# Editing an antibody against ferredoxin

The starting design was an antibody Fv modelled against ferredoxin, with its heavy chain (HC) and light chain (LC) sharing a largely acidic patch.

Target: MADLSLKWKQNMHGKMFVDQSCIACDACVLAAPDNFKMDEDEGHAFVSKQPASAEEEAACKEAMDGCPVEAIGDFGEQEEA

Starting design: VH: QVQLQQSGPGLVKPSGTLSLTCAVSGAIKFHRVVLSWVRQSPGRGLEWIGGIYPMYHHEYSPSLKSRVTMSVDQPKNQFSLHLTSVTAADTAVYYCARIWFVRKYWGQGTLVTVSS VL: DIQLTQSPSSLSVSVGDRVTITCRASQATQILHAWYQQKPGKAPKLLLYANWQKQSGVPSRFSGSGSGTDFTLTISSLQPEDFATYYCQHWYHKMFFGGGTKVEIK

Folding the sequences together gives this model.
Amino acid sequence: MADLSLKWKQNMHGKMFVDQSCIACDACVLAAPDNFKMDEDEGHAFVSKQPASAEEEAACKEAMDGCPVEAIGDFGEQEEA
Amino acid sequence: QVQLQQSGPGLVKPSGTLSLTCAVSGAIKFHRVVLSWVRQSPGRGLEWIGGIYPMYHHEYSPSLKSRVTMSVDQPKNQFSLHLTSVTAADTAVYYCARIWFVRKYWGQGTLVTVSS
Amino acid sequence: DIQLTQSPSSLSVSVGDRVTITCRASQATQILHAWYQQKPGKAPKLLLYANWQKQSGVPSRFSGSGSGTDFTLTISSLQPEDFATYYCQHWYHKMFFGGGTKVEIK
């Protein structure tokens, strides 16, 4: 499960976020190219745009479900308990 | 250019410990890359042994988990594999690998024979 | 854990042939993380990643397709340097390799 306290600062503010366990495998960028980008210099993905349509919501869910290390969360606006 | 150079003994006695080291040339962010060991026994396919993932999380093959450890020596730019209680079934060519973004870098391979 | 079954285990083919190798996952997956080529005495070489994205320098004759449980690697016109063993790989916390497909000269 993604860790909110480890989210990358580059993430666009919102529910979707990438945390520091990201392995830079490119899977999320391919699943949701409108919403994720790769920072090739730092070696991790980040959320470049929060989902703004049903199609983008579905793509972001696919990106999250397909992450090999579960580095993507959809609770980026929650406070950690 | 990044290169991985393996070292370690090629012969290990049964019940002993297999120990291999992989030296990485060039700068490496150990907390951000995936470091991995893979083996290939004669006439068989590739078998993943385990890896050290970003933030130093370790993952091991379920079949080897009880016998395997891996470590990083960041000052020496090295990472290592230790496999205990070896048998003839552990005879294989062992590869280290480093994954950065979509690039995968492999060591040259080390044949380790488990024999009395 | 996901198991990967490759078929066939070996192929005997000629230069110029179209080669198709299948990798089947034991569970539906959104992505097959890699296809590797390995020649005797050498470390594996990455060909395709993230389903069918080509690694730099991989010839256009290599392509991938598939979804769900079934994924394929295709070599459209086999060249002499393509005789090798090919492996698929899936990654979800742990890495899993297919059993390999040996492509040999007929």

Numbering runs sequentially along each chain, and residues without an HC or LC label belong to the target. The HC loops covered Q20 to A24 and reached M38 to G43, while LC CDR3 lay along C67 to E70. All structures and binding effects here are computed predictions, not experimental findings.

## Round 1: HC R32Q and LC W91M

HC R32, in CDR1, rested on W8 and hydrogen-bonded to the backbone of Q20, C22 and G43. LC W91, in CDR3, touched I23 and P68. Together, the swaps scored below the start. No reliable pose emerged, and either could have been responsible.

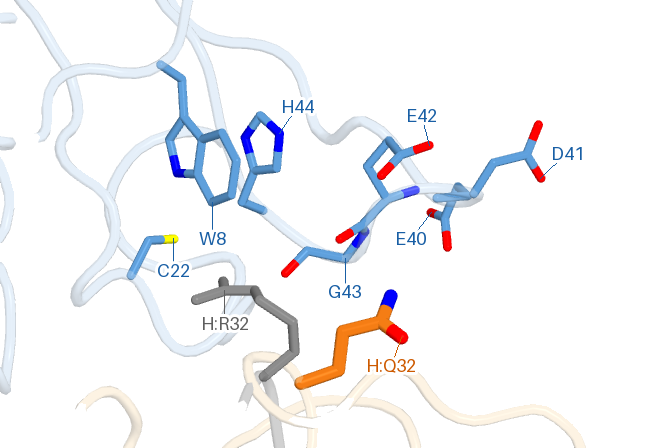
HC R32Q near target W8, C22 and G43, with the old side chain gray, the new one orange and the target blue. Throughout, dashed lines are the polar contacts of just the one model drawn; the description keeps to bonds found in a majority of the models.

## Round 2: HC E59Y

HC E59, in CDR2, had no consistent target contact. The predicted effect of tyrosine was negative. The binder's placement became uncertain, which the contacts did not explain.

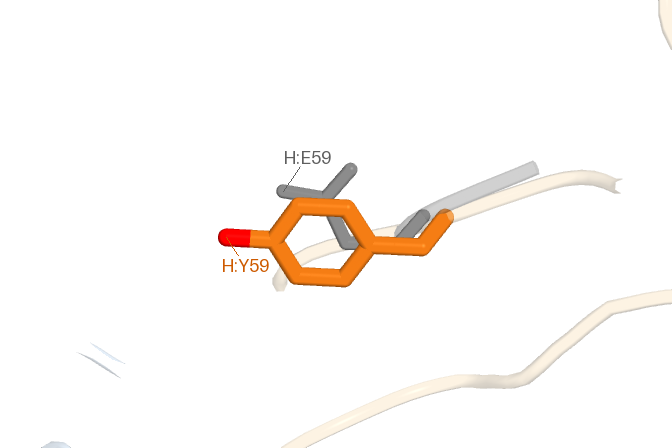
HC E59Y, with no target residue close enough to draw.

## Round 3: LC H33G

LC H33, in CDR1, only grazed P68. With glycine, the prediction was essentially unchanged, and the swap was not kept. The position lost touch with the target and some packing on E42 and A27 disappeared, apparently at little cost.

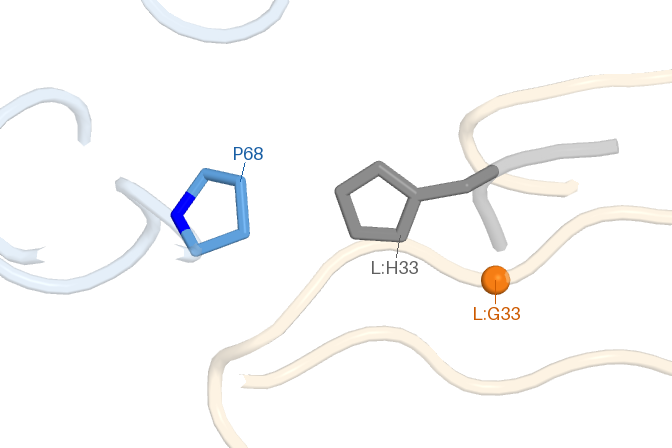
LC H33G beside target P68.

## Round 4: HC K29L

HC K29, in CDR1, formed a salt bridge with E42. Leucine came out far behind in the prediction. The model found no dependable pose, plausibly because a hydrocarbon side chain cannot pair with a carboxylate.

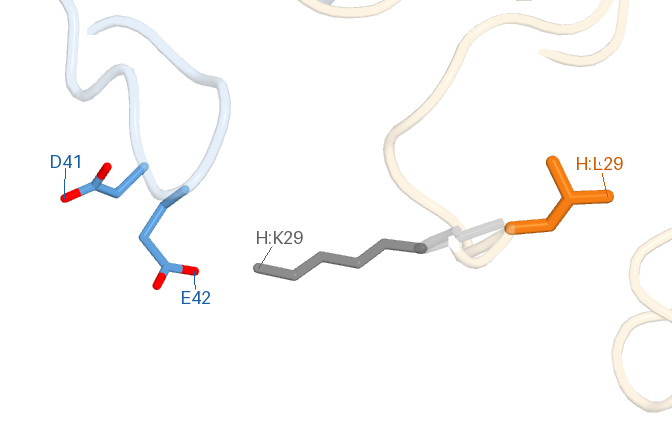
HC K29L overlaid near target D41 and E42.

## Round 5: HC F101P

HC F101, in CDR3, lay against A24, M38 and E40. With proline, the modelled interface deteriorated sharply. No convincing pose remained; proline has little reach and may also have distorted the loop.

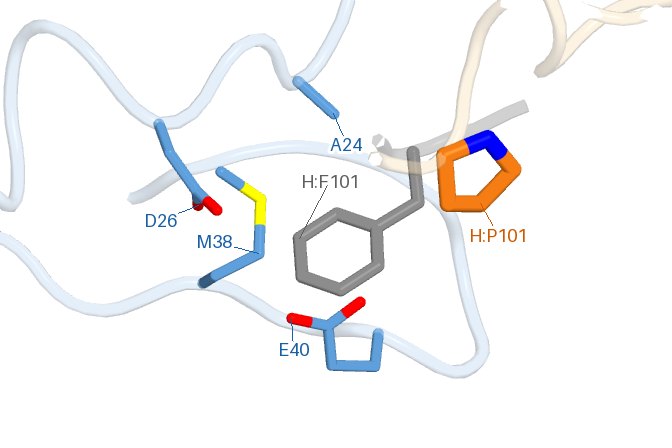
HC F101P near target A24, D26, M38 and E40.

## Round 6: HC K29N

Here the lysine paired with E42 became asparagine. The variant scored below the start. HC N29 made no lasting contact; LC L32 gained packing on A27 and P68, while LC CDR3 lost some on P68 and E70. Like leucine, asparagine lacked the charge and reach that probably suited E42.

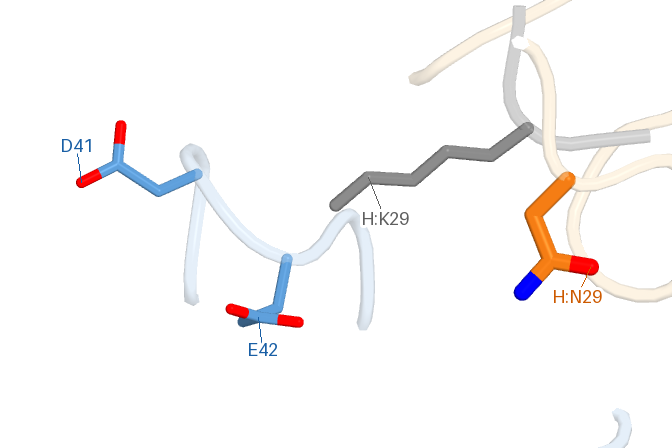
HC K29N near target D41 and E42.

## Round 7: HC R32K

Lysine replaced the arginine that touched W8 and bonded to the target's backbone. The predicted effect was strongly negative. The pose became unreliable despite the preserved charge, suggesting that the site needed arginine's flat guanidinium group, which donates hydrogen bonds in several directions.

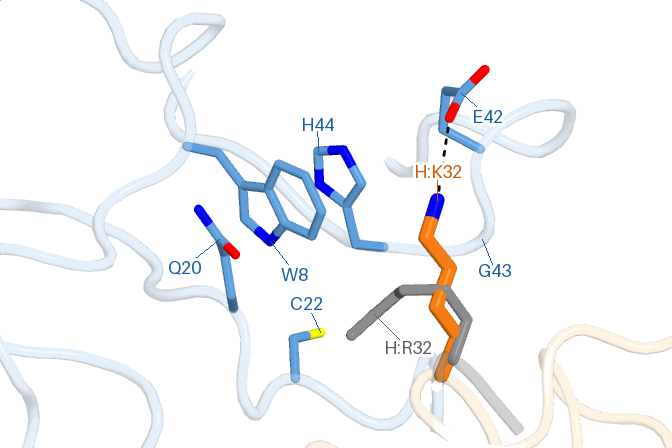
HC R32K among target W8, Q20, C22 and G43.

## Round 8: HC Y53D

HC Y53, in CDR2, leaned on V69. Aspartate scored far below the start. The model could not place the binder reliably, perhaps because the swap both removed a ring from a nonpolar contact and brought negative charge toward an acidic target.

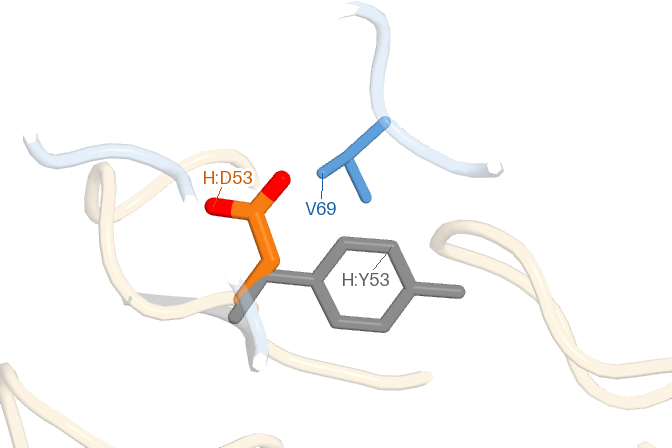
HC Y53D overlaid near target V69.

## Round 9: HC F101R

The phenylalanine against A24, M38 and E40 became arginine. The modelled interface improved, and this variant became the current lead. HC R101 still packed against M38 and E40 and added salt bridges to D26 and E40, although LC I31 lost its packing on A27. Arginine probably suited this mixed surface by offering a long nonpolar stem with a charged tip.

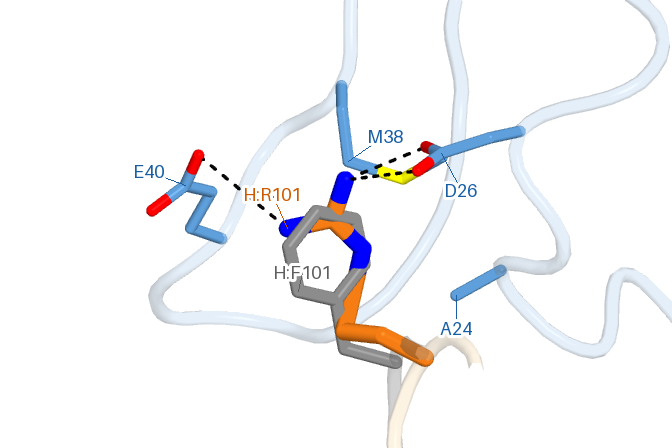
HC F101R among target A24, D26, M38 and E40.

## Round 10: HC W100D and LC Y92N

In the two CDR3 loops, HC W100 covered G43, while LC Y92 touched P68 and E70 and hydrogen-bonded to the latter. The pair fell far behind the current lead in the prediction. No trustworthy pose was found. Losing either ring, or adding an acid near E40 and E42, could have been the cause.

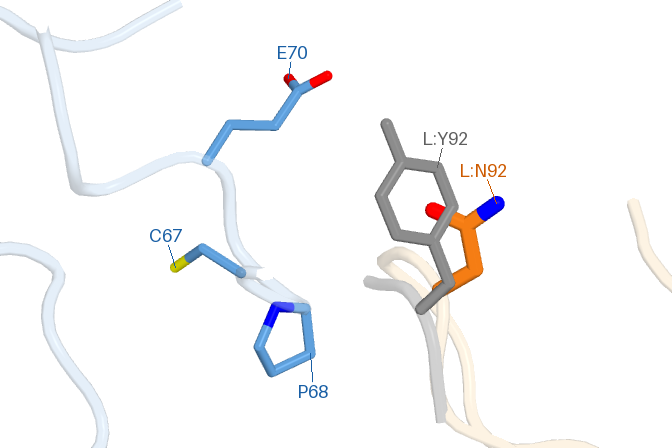
LC Y92N overlaid near target C67, P68 and E70.

## Round 11: HC R32K and LC I31T

HC R32 still contacted W8 and the nearby backbone, and LC I31, in CDR1, just brushed G66. The modelled interface deteriorated severely. The pose was again uncertain. Lysine alone had done as much earlier, so little could be learned about threonine.

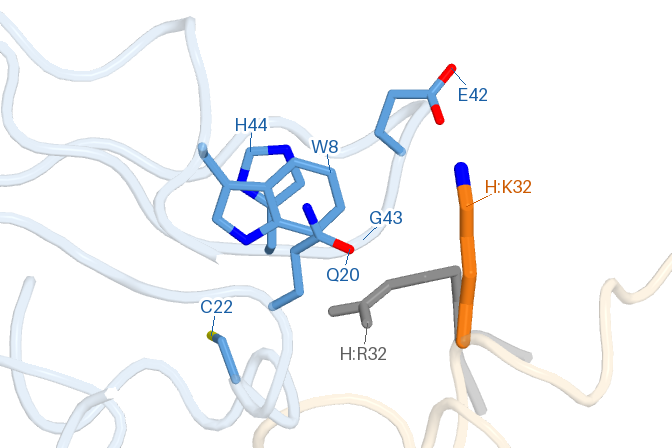
HC R32K overlaid among target W8, Q20, C22 and G43.

## Round 12: HC I99W and LC W91F

HC I99, in CDR3, had no regular contact, and LC W91 now rested only on I23. The predicted effect was positive, and both swaps entered the current lead. HC W99 reached I23, while LC F91 touched I23 and P68. The rings may have fitted this hydrophobic patch better, though neither swap was tried alone.

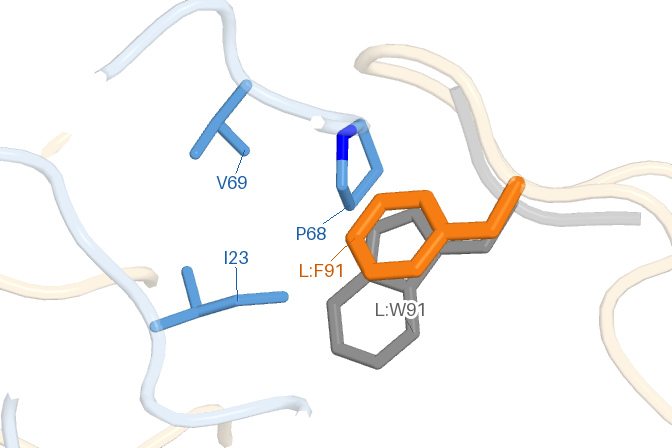
LC W91F beside target I23, P68 and V69.

## Round 13: HC P54I and LC Y92R

HC P54, in CDR2, sat on I23, and LC Y92 retained its contacts with P68 and E70. The combination scored below the current lead. Yet HC I54 touched S21 and I23, and LC R92 kept P68, bonded to the C67 backbone and formed a salt bridge with E70. HC CDR3 also gained contacts. These gains left the result unexplained, though losing proline's rigidity or tyrosine's ring may have mattered.

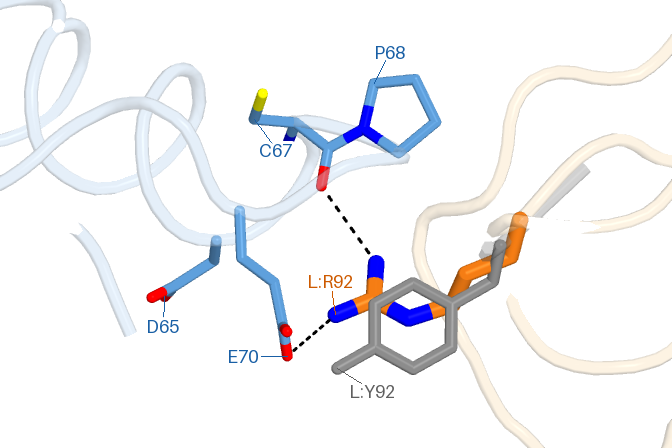
LC Y92R near target D65, C67, P68 and E70.

## Round 14: HC K29Y and HC W100S

HC K29 paired with E42 and bonded to the D41 backbone, while HC W100 lay over G43. The predicted effect was heavily negative. No stable placement emerged. The lost charge fitted the earlier lysine swaps, but the lost ring could also have contributed.

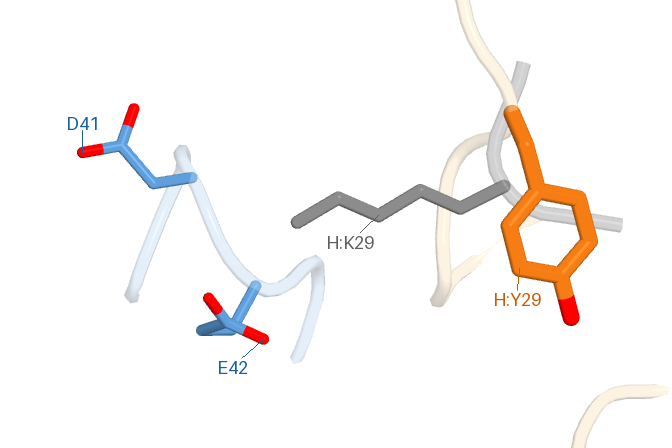
HC K29Y overlaid near target D41 and E42.

## Round 15: LC I31G

LC I31 made only glancing contact with A27 at this stage. Glycine came out far ahead in the prediction and joined the current lead. Its backbone hydrogen-bonded to that of D65. Elsewhere, HC M55 gained S21, HC W100 gained A24, and HC R101 formed a backbone bond with A24. Removing a branched side chain probably let the loop approach and the whole binder settle closer.

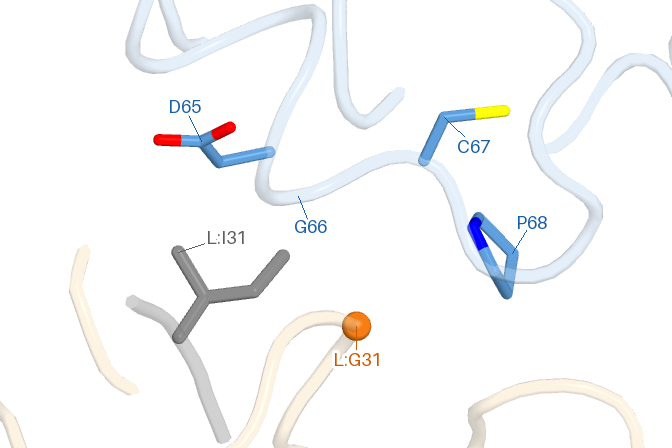
LC I31G overlaid near target D65, G66, C67 and P68.

## Round 16: LC H93R

LC H93, in CDR3, shared a backbone bond with P68, touched V69 and E70, and hydrogen-bonded to E70. Arginine fell behind in the prediction. It kept the P68 bond, bonded to the V69 backbone and formed a salt bridge with E70, but no longer packed on that residue. LC Q53 also replaced LC W52 against L30. Histidine's compact ring may have been worth more than the charge.

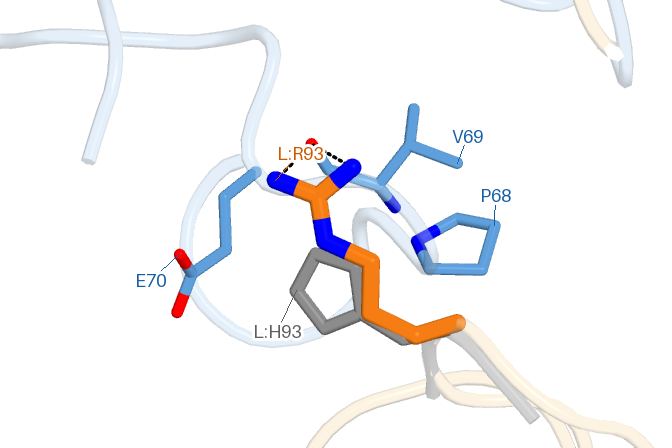
LC H93R beside target P68, V69 and E70.

## Round 17: LC L32I

LC L32, in CDR1, nestled against A27 and P68. With isoleucine, the modelled interface deteriorated. Both contacts survived and C25 was added, but LC W52 again ceded L30 to LC Q53. Branching nearer the backbone may have shifted the neighbouring loops.

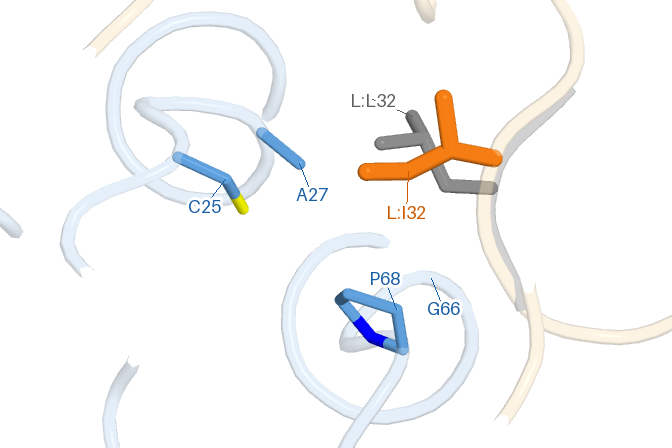
LC L32I among target C25, A27, G66 and P68.

## What this target wants from a binder

The best design came from round 15 and carried HC I99W, HC F101R, LC I31G and LC W91F. It scored far above the start, with a confidently modelled interface.

Final design: VH: QVQLQQSGPGLVKPSGTLSLTCAVSGAIKFHRVVLSWVRQSPGRGLEWIGGIYPMYHHEYSPSLKSRVTMSVDQPKNQFSLHLTSVTAADTAVYYCARWWRVRKYWGQGTLVTVSS VL: DIQLTQSPSSLSVSVGDRVTITCRASQATQGLHAWYQQKPGKAPKLLLYANWQKQSGVPSRFSGSGSGTDFTLTISSLQPEDFATYYCQHFYHKMFFGGGTKVEIK

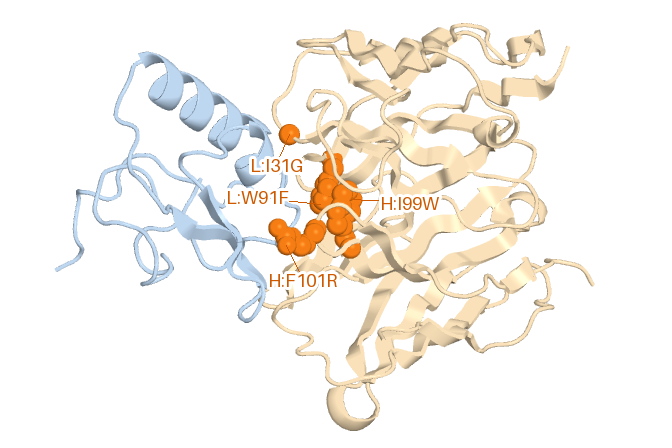
The final complex, with the target pale blue, the binder pale orange and the changed side chains as orange spheres.

The predictions favored arginine at HC 32 for the backbone around Q20, C22 and G43, and at HC 101 for D26 and E40. Lysine was preferred at HC 29, although its bridge to E42 was not among the final contacts.

They also favored rings and nonpolar packing: HC Y53 on V69, LC F91 on I23 and P68, and leucine at LC 32. HC W99 arrived with LC F91, but its I23 contact did not persist. HC W100 and LC Y92 looked worth keeping, though they were changed only alongside other swaps. Glycine suited LC 31, where the backbone met D65, and histidine suited LC 93.

The predictions argued against new acids, proline in place of HC residue 101, and the assumption that similar side chains are interchangeable. Positive charge was not enough by itself, since both variants that added a salt bridge to E70 scored below the current lead.